Mutating an antibody Fv against a bacterial methyltransferase

The target is a bacterial methylated-DNA--protein-cysteine methyltransferase: MTDKTASELKEYFSGRRKSFDIPLAPQGTQFQRNVWDALCQIPYGETRTYKEIAKAIGKPNASRAVGMANNKNSILLLIPCHRVIGSNGSLVGYAGGIDIKEKLLQLEQNNKFTEE

The starting Fv, with each chain numbered sequentially: VH: DVQLQESGPSLVKPSQTLSLTCSVTGDSISGGFWSWIRKFPGNRLEYMGYVFGGRTTYYNPSLKSRISITRDTSKNQYYLDLNSVTTEDTATYYCANLARDYWGQGTLVTVSA VL: DIVLTQSPATLSVTPGNSVSLSCRASQSVGGFLHWYQQKSHESPRLLIKYVDTRESGIPSRFRGRGRGTRFRLSINSVETEDFGMYFCQQSNRRPYTFGGGTKLEIK

Backbone model:
């Protein structure tokens, strides 16, 4: 972890940072990279369903595979997999644990309209 | 502007179920954490629980066997049911979304024979 | 449960003077500590979120500081509309809990 990464994470958890200025090169299959790219387009303080992500990458019947790719994300927070929820709106699956997902979503919702 | 408004009975008898409705205008309840919080005589606040989406709930362990929080997105309402009440459940009940600082006006519910 | 202990229970102050309110947690809450104001027969109102970030519309005379288990809310040059109850609240660990409150009243 670089000093820049640590500094940006501290700003994020204080509610002051909404996006990261850190280059990413996650390794995976083309399908996994397509999913991760779509996750990065979810705005701060918003959520999308697994079905919506599947549609966005042009594979509308691949919700389960999207969920599997979401769980293989090795760069939590920087690739915002915490912003993806179940198709019925349920708070499901997160590599860092459901408790952490709840904290992250509440943090982002609380600060969505706060100026940086 | 967003408005939350509690409705329901102001008096409930012991052993009955306390049922309250929160009506939300100006924002959708389909996302976010929609909570119930109560304030006892003497100014003690208690976080009761939330509903998120259609299936995810959290209930304070002190209430888990008695509490249910549900929602109806078509009416943009969410609900509190508290079973088997006693006089110790007398409090002002608020619906709230803490992450957005949304609060209802609060409704006093008295539990008395 | 994480217990939040607020002191003093009551604080009497002349408008124009400054005050500081204390909140102590029974275990670390990290940066997940918030401050609310509640006036009689009104709903709570968020003042400070995540230790030191003012909610939109909150005057700059309200300032928060602290970390871990020890937190303070400062009000510089108290105004007459500031009188009421102040609660700290933690969101680090479920169940979320509130402090017992500090009543700020006119001297």
């Amino acid at each position: 972890m670089t000093d820049k990464t640590a500094s940006e994470l501290k700003e994020y958890f204080s509610g002051r940072r909404k996006s990261f200025d850190i280059p990413l090169a996650p390794q995976g299959t083309q399908f996994q990279r397509n999913v991760w790219d779509a996750l990065c387009q979810i705005p701060y303080g918003e959520t999308r369903t697994y079905k919506e992500i599947a549609k966005a990458i042009g594979k509308p019947n691949a919700s389960r595979a999207v969920g599997m790719a979401n769980n293989k994300n090795s760069i939590l927070l920087l690739i915002p997999c915490h912003r993806v929820i179940g198709s019925n709106g349920s708070l499901v699956g997160y590599a860092g644990g459901i408790d952490i997902k709840e904290k992250l979503l509440q943090l982002e919702q609380n600060n969505k309209f706060t100026e940086e | 502007d967003v408005q939350l408004q509690e409705s329901g009975p102001s008096l409930v008898k012991p052993s009955q179920t306390l049922s309250l409705t929160c009506s939300v205008t100006g924002d959708s309840i389909s996302g976010g954490f929609w909570s119930w919080i109560r304030k006892f005589p003497g100014n003690r606040l208690e976080y009761m629980g939330y509903v998120f989406g259609g299936r995810t709930t959290y209930y304070n362990p002190s209430l888990k066997s008695r509490i249910s929080i549900t929602r109806d997105t078509s009416k943009n309402q969410y609900y509190l049911d508290l079973n088997s009440v006693t006089t110790e459940d007398t409090a002002t009940y608020y619906c709230a979304n803490l992450a957005r600082d949304y609060w209802g006006q609060g409704t006093l519910v008295t539990v008395s024979a | 449960d994480i217990v939040l202990t607020q002191s003093p229970a009551t604080l009497s102050v002349t408008p124009g003077n400054s005050v500081s309110l204390s909140c102590r947690a029974s275990q670390s809450v990290g940066g997940f500590l918030h401050w609310y104001q509640q006036k009689s027969h009104e709903s709570p109102r968020l003042l400070i979120k995540y230790v030191d970030t003012r909610e939109s519309g909150i005057p700059s005379r309200f300032r928060g500081r602290g970390r871990g288990t020890r937190f303070r809310l400062s009000i510089n040059s108290v105004e007459t509309e500031d009188f009421g109850m102040y609660f700290c609240q933690q969101s680090n660990r479920r169940p979320y809990t509130f402090g017992g409150g500090t009543k700020l009243e006119i001297k």

All structures and binding effects here are computed, and none has been checked by experiment.

The first mutant is heavy-chain G32→K/A99→N. G32 in CDR-H1 only grazes target Q109, while A99 in CDR-H3 rests against target Q106 and N110 and bonds to N110 through its backbone. Predicted binding is stronger, and this mutant becomes the template. N99 hydrogen-bonds to Q106 and N110 and lies against Q109, whereas K32 stays marginal. Pairing an amide with this amide-rich helix probably helps, although the changes are not separated here.

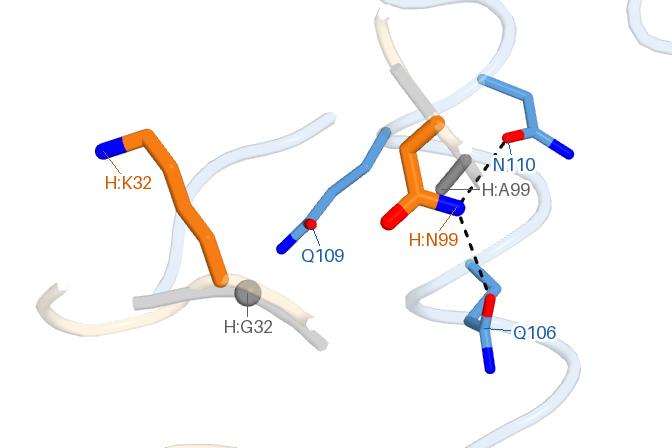
Heavy-chain A99→N/G32→K beside target Q106, Q109 and N110, with old side chains gray, new ones orange and target residues blue. In every panel, a dashed line is a polar contact in that particular model; some don't hold up in repeat predictions, and the text doesn't count them.

Next, heavy-chain F33→Q/T56→I is combined with light-chain F32→Q. F33 covers target L91, E102, L105, Q106 and Q109, T56 touches target L91 and bonds to its backbone, and F32 leans on target K103. The combination is expected to reduce affinity greatly. No reliable binding mode emerges. Losing the central F33 ring is a plausible cause, but another ring and a hydroxyl go with it.

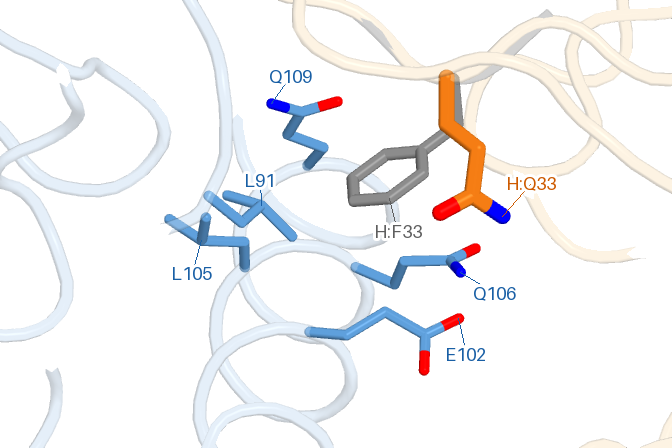
Heavy-chain F33→Q, overlaid on the template's pose, with target L91, E102, L105, Q106 and Q109.

Heavy-chain Y50→N replaces a CDR-H2 tyrosine that lies against target E102 and hydrogen-bonds to it. Predicted binding is about the same, and the template stays. N50 keeps a bond to E102, though light-chain Y96 loses its own. The ring appears dispensable here.

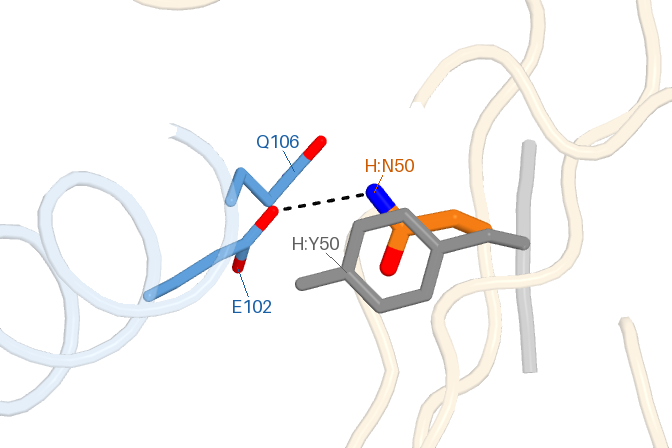
Heavy-chain Y50→N with target E102 and Q106.

Heavy-chain Y50→Q puts a longer amide in place of the same E102 partner. This is expected to reduce affinity. Q50 bonds to both target E102 and Q106, so the contacts do not explain the loss. Glutamine may fit less comfortably than tyrosine or asparagine, or cost more to immobilize.

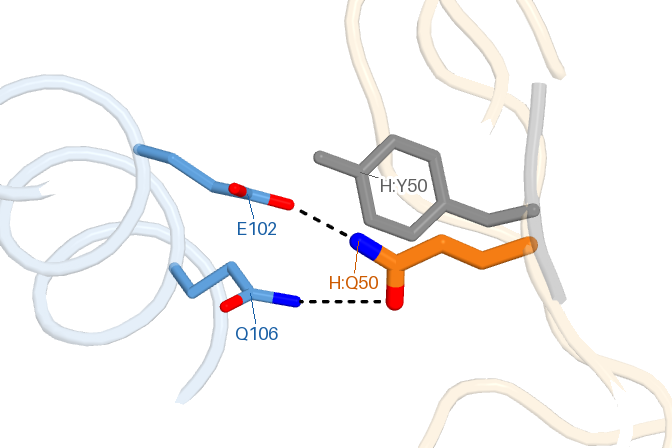
Heavy-chain Y50→Q with target E102 and Q106.

Heavy-chain G31→R adds a side chain to a CDR-H1 position that meets the target only through a backbone bond to Q109. Predicted binding is stronger, and R31 enters the template. It keeps that bond, forms a salt bridge with target E52, bonds to the backbone of target T47 and rests against target I85. The long, positive side chain likely helps by reaching an acidic patch that glycine leaves unused.

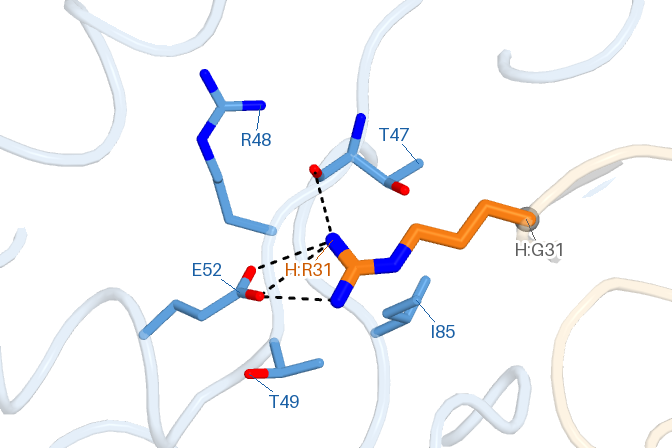
Heavy-chain G31→R with target T47, R48, T49, E52 and I85.

In heavy-chain F33→K/G54→Q/N99→S, the residues replaced are the ring over target L91 and the E102–Q109 stretch, a glycine sharing a backbone bond with target G89, and the amide bonded to target Q106 and N110. Predicted binding is much weaker, and the complex cannot be modeled with confidence. Lysine probably suits the leucines poorly, though any of the changes could contribute.

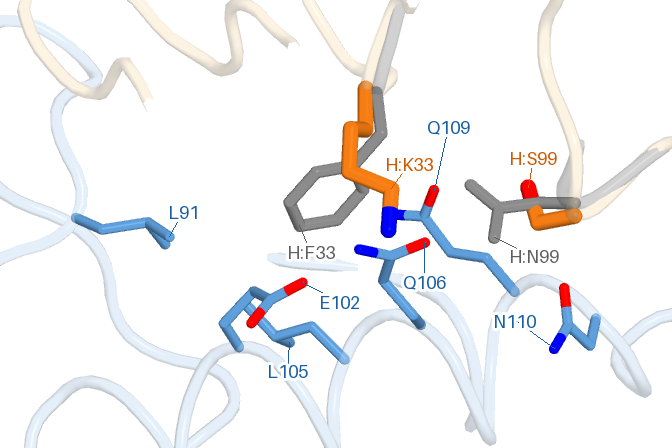
Heavy-chain F33→K/N99→S, overlaid on the template's pose, with target L91, E102, L105, Q106, Q109 and N110.

Heavy-chain N99→L is paired with light-chain N92→W. N99 bonds to target Q106 and N110, and N92 in CDR-L3 holds target K103 through both backbone and side chain. The pair is expected to reduce affinity. L99 merely rests against N110, and W92 lies along K103 with only the backbone bond left. Heavy-chain T56 also loses its bond to target L91. Nonpolar bulk seems a poor substitute for these polar contacts.

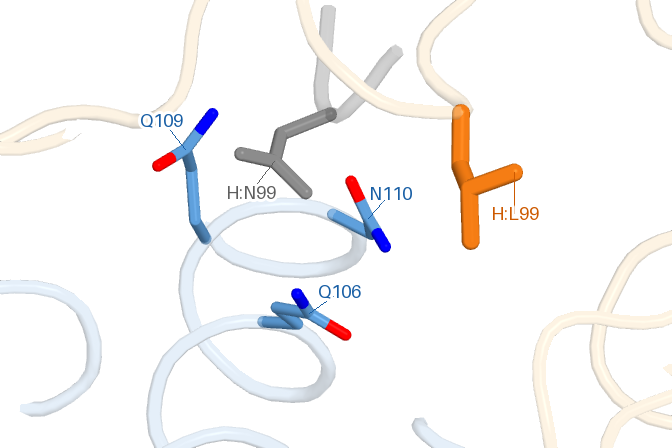
Heavy-chain N99→L with target Q106, Q109 and N110.

Heavy-chain R55→G comes with light-chain G30→S/D52→T. R55 in CDR-H2 brushes target N88 and S90, G30 in CDR-L1 has no lasting contact, and D52 in CDR-L2 skims target R16. Together they are expected to enhance affinity, and all three join the template. None of the new residues touches the target consistently, so contacts offer no explanation. An indirect effect on loop shape is possible.

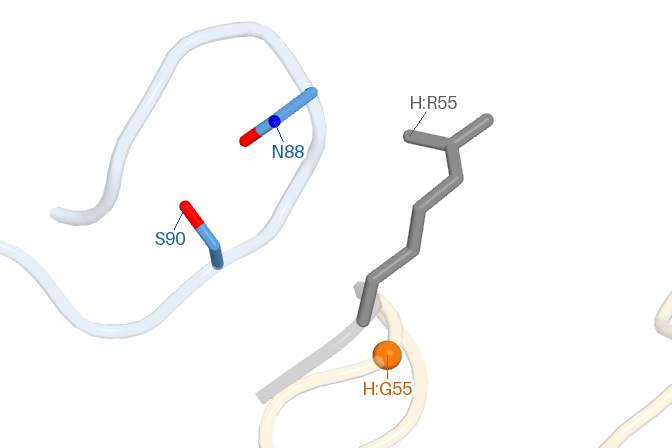
Heavy-chain R55→G with target N88 and S90.

Heavy-chain K32→N/Y50→W/F52→Y alters a lysine at the fringe of target Q109, the ring against target E102, and a CDR-H2 ring on target I85 and L91. Predicted binding is far weaker. Locally the fit looks reasonable: N32 bonds to Q109, W50 bonds to E102 and reaches L91, and Y52 keeps the old partners. However, heavy-chain N99 loses its bonds to target Q106 and N110, and light-chain R94 its salt bridge to target D99. The larger rings may shift the Fv out of register.

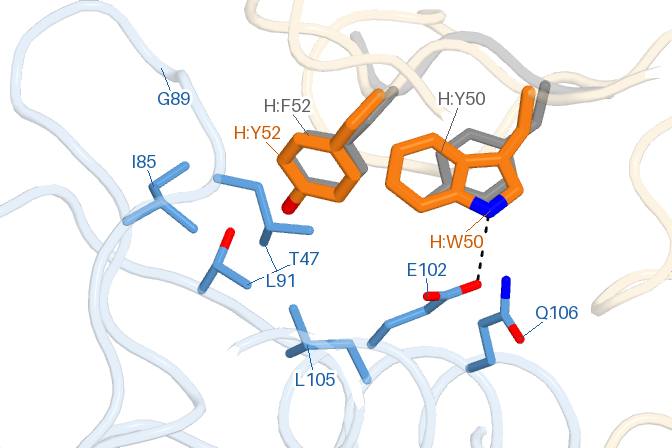
Heavy-chain F52→Y/Y50→W with target T47, I85, G89, L91, E102, L105 and Q106.

Heavy-chain R31→G/K32→G/N99→P changes the arginine reaching target T47, E52 and I85, its neighbor near target Q109, and the asparagine bonded to target Q106 and N110. A large reduction in affinity is expected. G31 loses touch with the target and G32 remains marginal. P99 fits against Q106, Q109 and N110 but bonds only through its backbone, to N110. The loss of polar anchors in both loops is the likely reason.

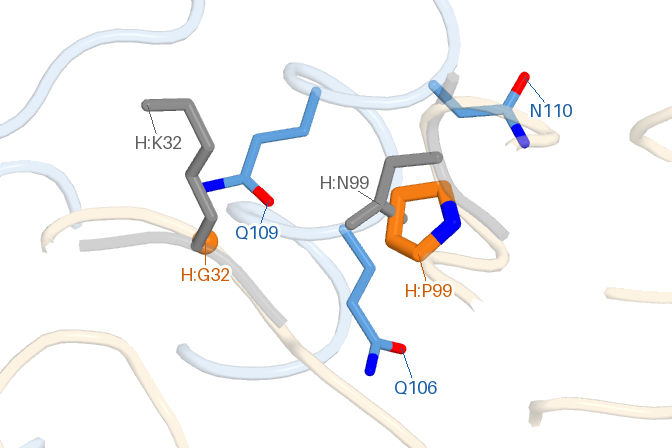
Heavy-chain N99→P/K32→G with target Q106, Q109 and N110.

The next mutant joins heavy-chain T56→M to light-chain K49→N. T56 bonds to the backbone of target L91, while K49, a framework residue, bonds to target T114 and the backbone of target N110. Predicted binding is much weaker. M56 still touches L91 but has no hydroxyl to offer, and N49 hardly reaches N110. Hydrogen bonds vanish on opposite sides of the interface, and both losses may count.

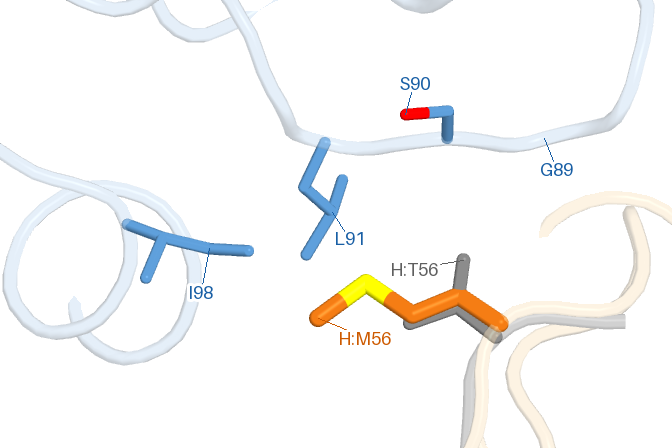
Heavy-chain T56→M with target G89, S90, L91 and I98.

Light-chain N92→D puts a negative charge on the residue that hydrogen-bonds to target K103. Expected affinity is essentially unchanged, so the template keeps N92. D92 retains the backbone bond and forms a salt bridge with K103. The charge pair may only repay the cost of drawing a carboxylate out of water.

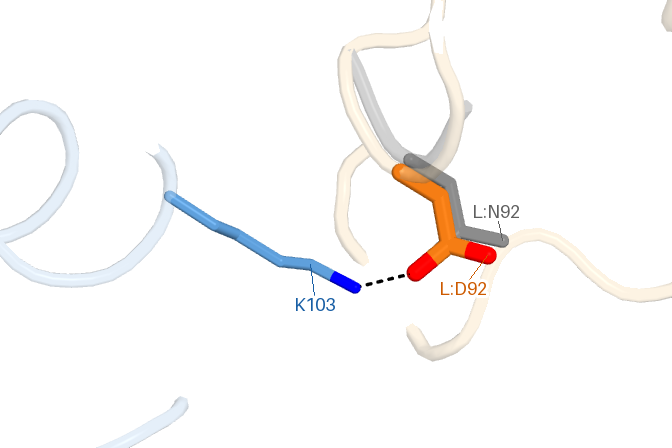
Light-chain N92→D with target K103.

Heavy-chain N99→G removes the side chain that bonds to target Q106 and N110 and lies against Q109. Predicted binding is weaker. G99 only skims Q109 and N110, and new light-chain bonds, from K49 to target N111 and from T53 to the backbone of target S14, do not compensate. With no other change present, this points to the asparagine itself as valuable.

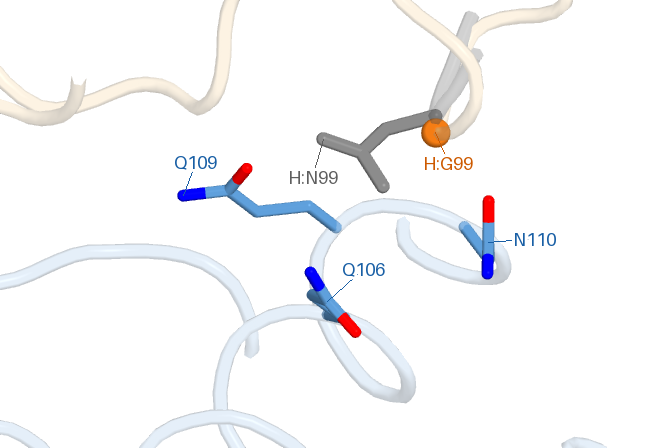
Heavy-chain N99→G with target Q106, Q109 and N110.

Heavy-chain N99→S offers target Q106 and N110 a small hydroxyl in place of their amide partner. The change is expected to reduce affinity. S99 touches Q109 but bonds to neither Q106 nor N110. Polarity alone seems insufficient, and asparagine's reach and ability to both donate and accept hydrogen bonds probably matter.

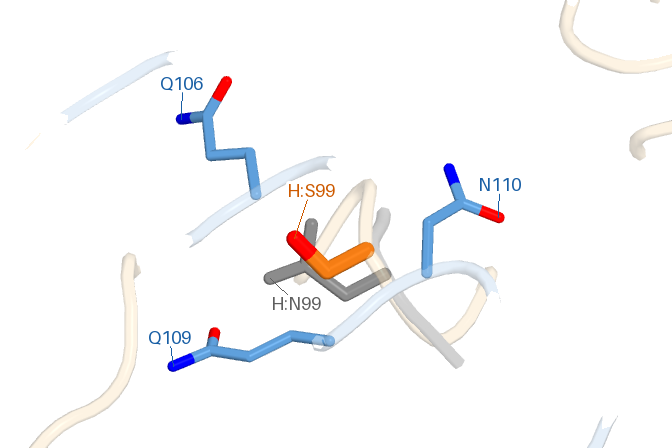
Heavy-chain N99→S with target Q106, Q109 and N110.

Heavy-chain L98→R is tried with light-chain F32→L. L98 in CDR-H3 has only glancing contact with target N110, and F32 in CDR-L1 lies against target K103. Predicted binding is far weaker, with no dependable placement of the Fv. Arginine may disturb the CDR-H3 loop, or leucine may support the lysine less well than a flat ring. The paired changes leave this unresolved.

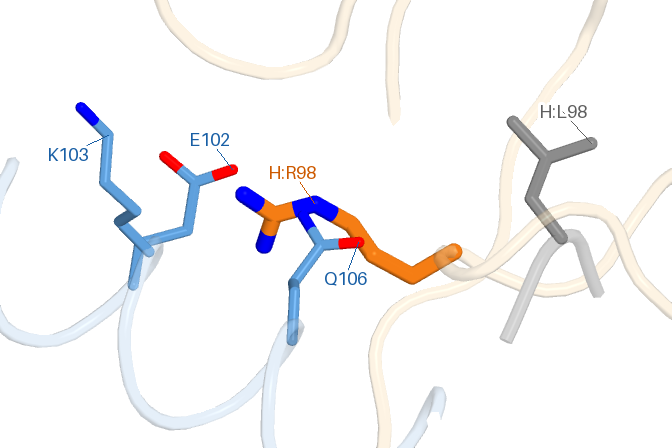
Heavy-chain L98→R, overlaid on the template's pose, with target E102, K103 and Q106.

Light-chain K49→Y puts a ring in place of the lysine bonded to target T114 and the N110 backbone. Affinity is expected to fall. Y49 rests against N110 and bonds to target N111, but the lysine's bonds are gone, and neighboring light-chain Y50 loses its bond to N110 and its contact with N111. A long, flexible donor seems to suit this helix end better than either tyrosine or asparagine.

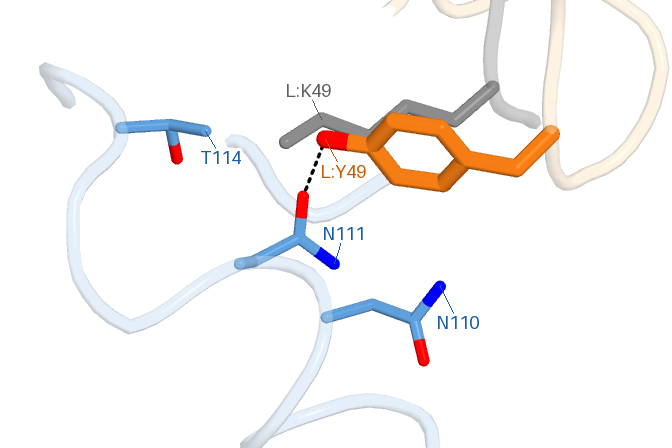
Light-chain K49→Y with target N110, N111 and T114.

Light-chain Y50→N shrinks a CDR-L2 residue that spreads over target S14, L107, N110 and N111 and bonds to N110. Predicted binding barely moves, and the template is retained. N50 bonds to N111, while light-chain F32 picks up contact with L107. That compensation may be why such a broad contact proves replaceable.

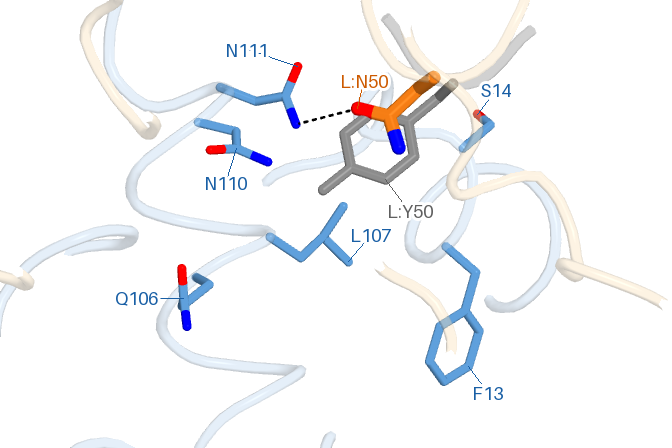
Light-chain Y50→N with target F13, S14, Q106, L107, N110 and N111.

Heavy-chain R100→G accompanies light-chain R94→G. R100 in CDR-H3 leans on target F113, and R94 in CDR-L3 forms salt bridges with target D99 and E102. Predicted binding is weaker. Neither glycine maintains contact, and heavy-chain F33 and Y50 no longer lie against E102. Leaving the acidic residues without their positive partner is a likely cost, though it cannot be separated from the loss of R100.

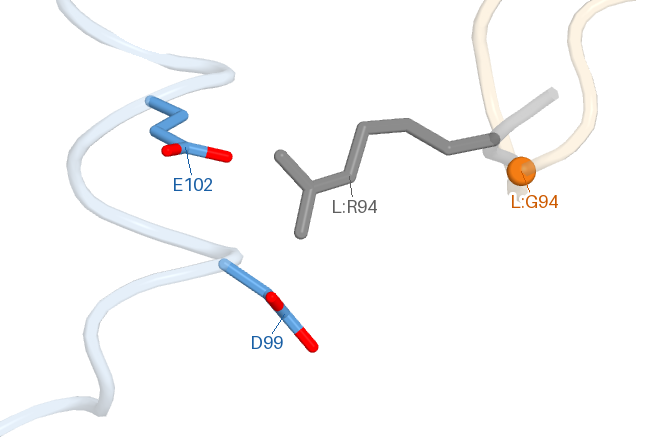
Light-chain R94→G with target D99 and E102.

The best design overall carries heavy-chain G31→R/G32→K/R55→G/A99→N and light-chain G30→S/D52→T. Its interface is modeled with confidence, and its predicted binding is much stronger than that of the starting Fv.

Its sequences are: VH: DVQLQESGPSLVKPSQTLSLTCSVTGDSISRKFWSWIRKFPGNRLEYMGYVFGGGTTYYNPSLKSRISITRDTSKNQYYLDLNSVTTEDTATYYCANLNRDYWGQGTLVTVSA VL: DIVLTQSPATLSVTPGNSVSLSCRASQSVSGFLHWYQQKSHESPRLLIKYVTTRESGIPSRFRGRGRGTRFRLSINSVETEDFGMYFCQQSNRRPYTFGGGTKLEIK

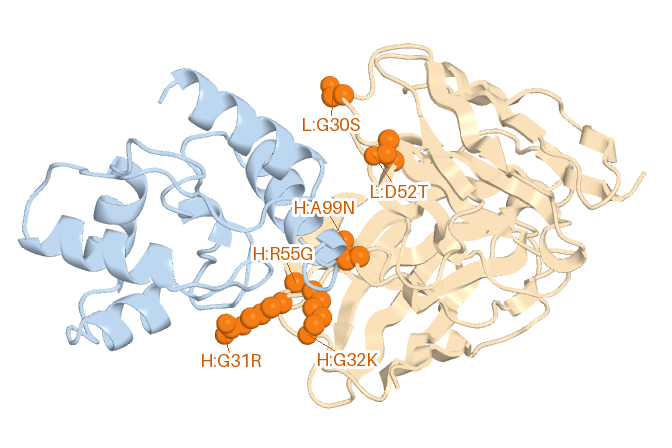
The whole final complex, with the target pale blue, the Fv pale orange and side chains that differ from the start as orange spheres.

The predictions favor a binder that follows the target helix from D99 to N111 and gives its polar residues well-placed partners. The clearest preferences are for asparagine at heavy-chain 99 to bond with target Q106 and N110, arginine at heavy-chain 31 to reach target E52 and the T47 backbone, and lysine at light-chain 49 for target T114 and the N110 backbone. Light-chain Y96, never varied, adds bonds to target E102 and Q106.

On evidence from combined changes only, the models also favor heavy-chain F33 and F52 over the nonpolar patch of target I85, L91 and L105, the heavy-chain T56 hydroxyl at the L91 backbone, light-chain F32 against target K103, and light-chain R94 facing target D99 and E102. There is more freedom at position 50 of either chain, where asparagine can stand in for tyrosine, and at light-chain 92, which accepts asparagine or aspartate.

The changes to avoid, by these predictions, are shortening heavy-chain N99 or making it nonpolar, putting glutamine at heavy-chain 50, replacing light-chain K49 with tyrosine, and combinations that remove the F33 ring or enlarge both CDR-H2 rings. An added hydrogen bond or salt bridge does not by itself improve predicted affinity, and it is most promising where it reaches new target surface while the existing anchors stay in place.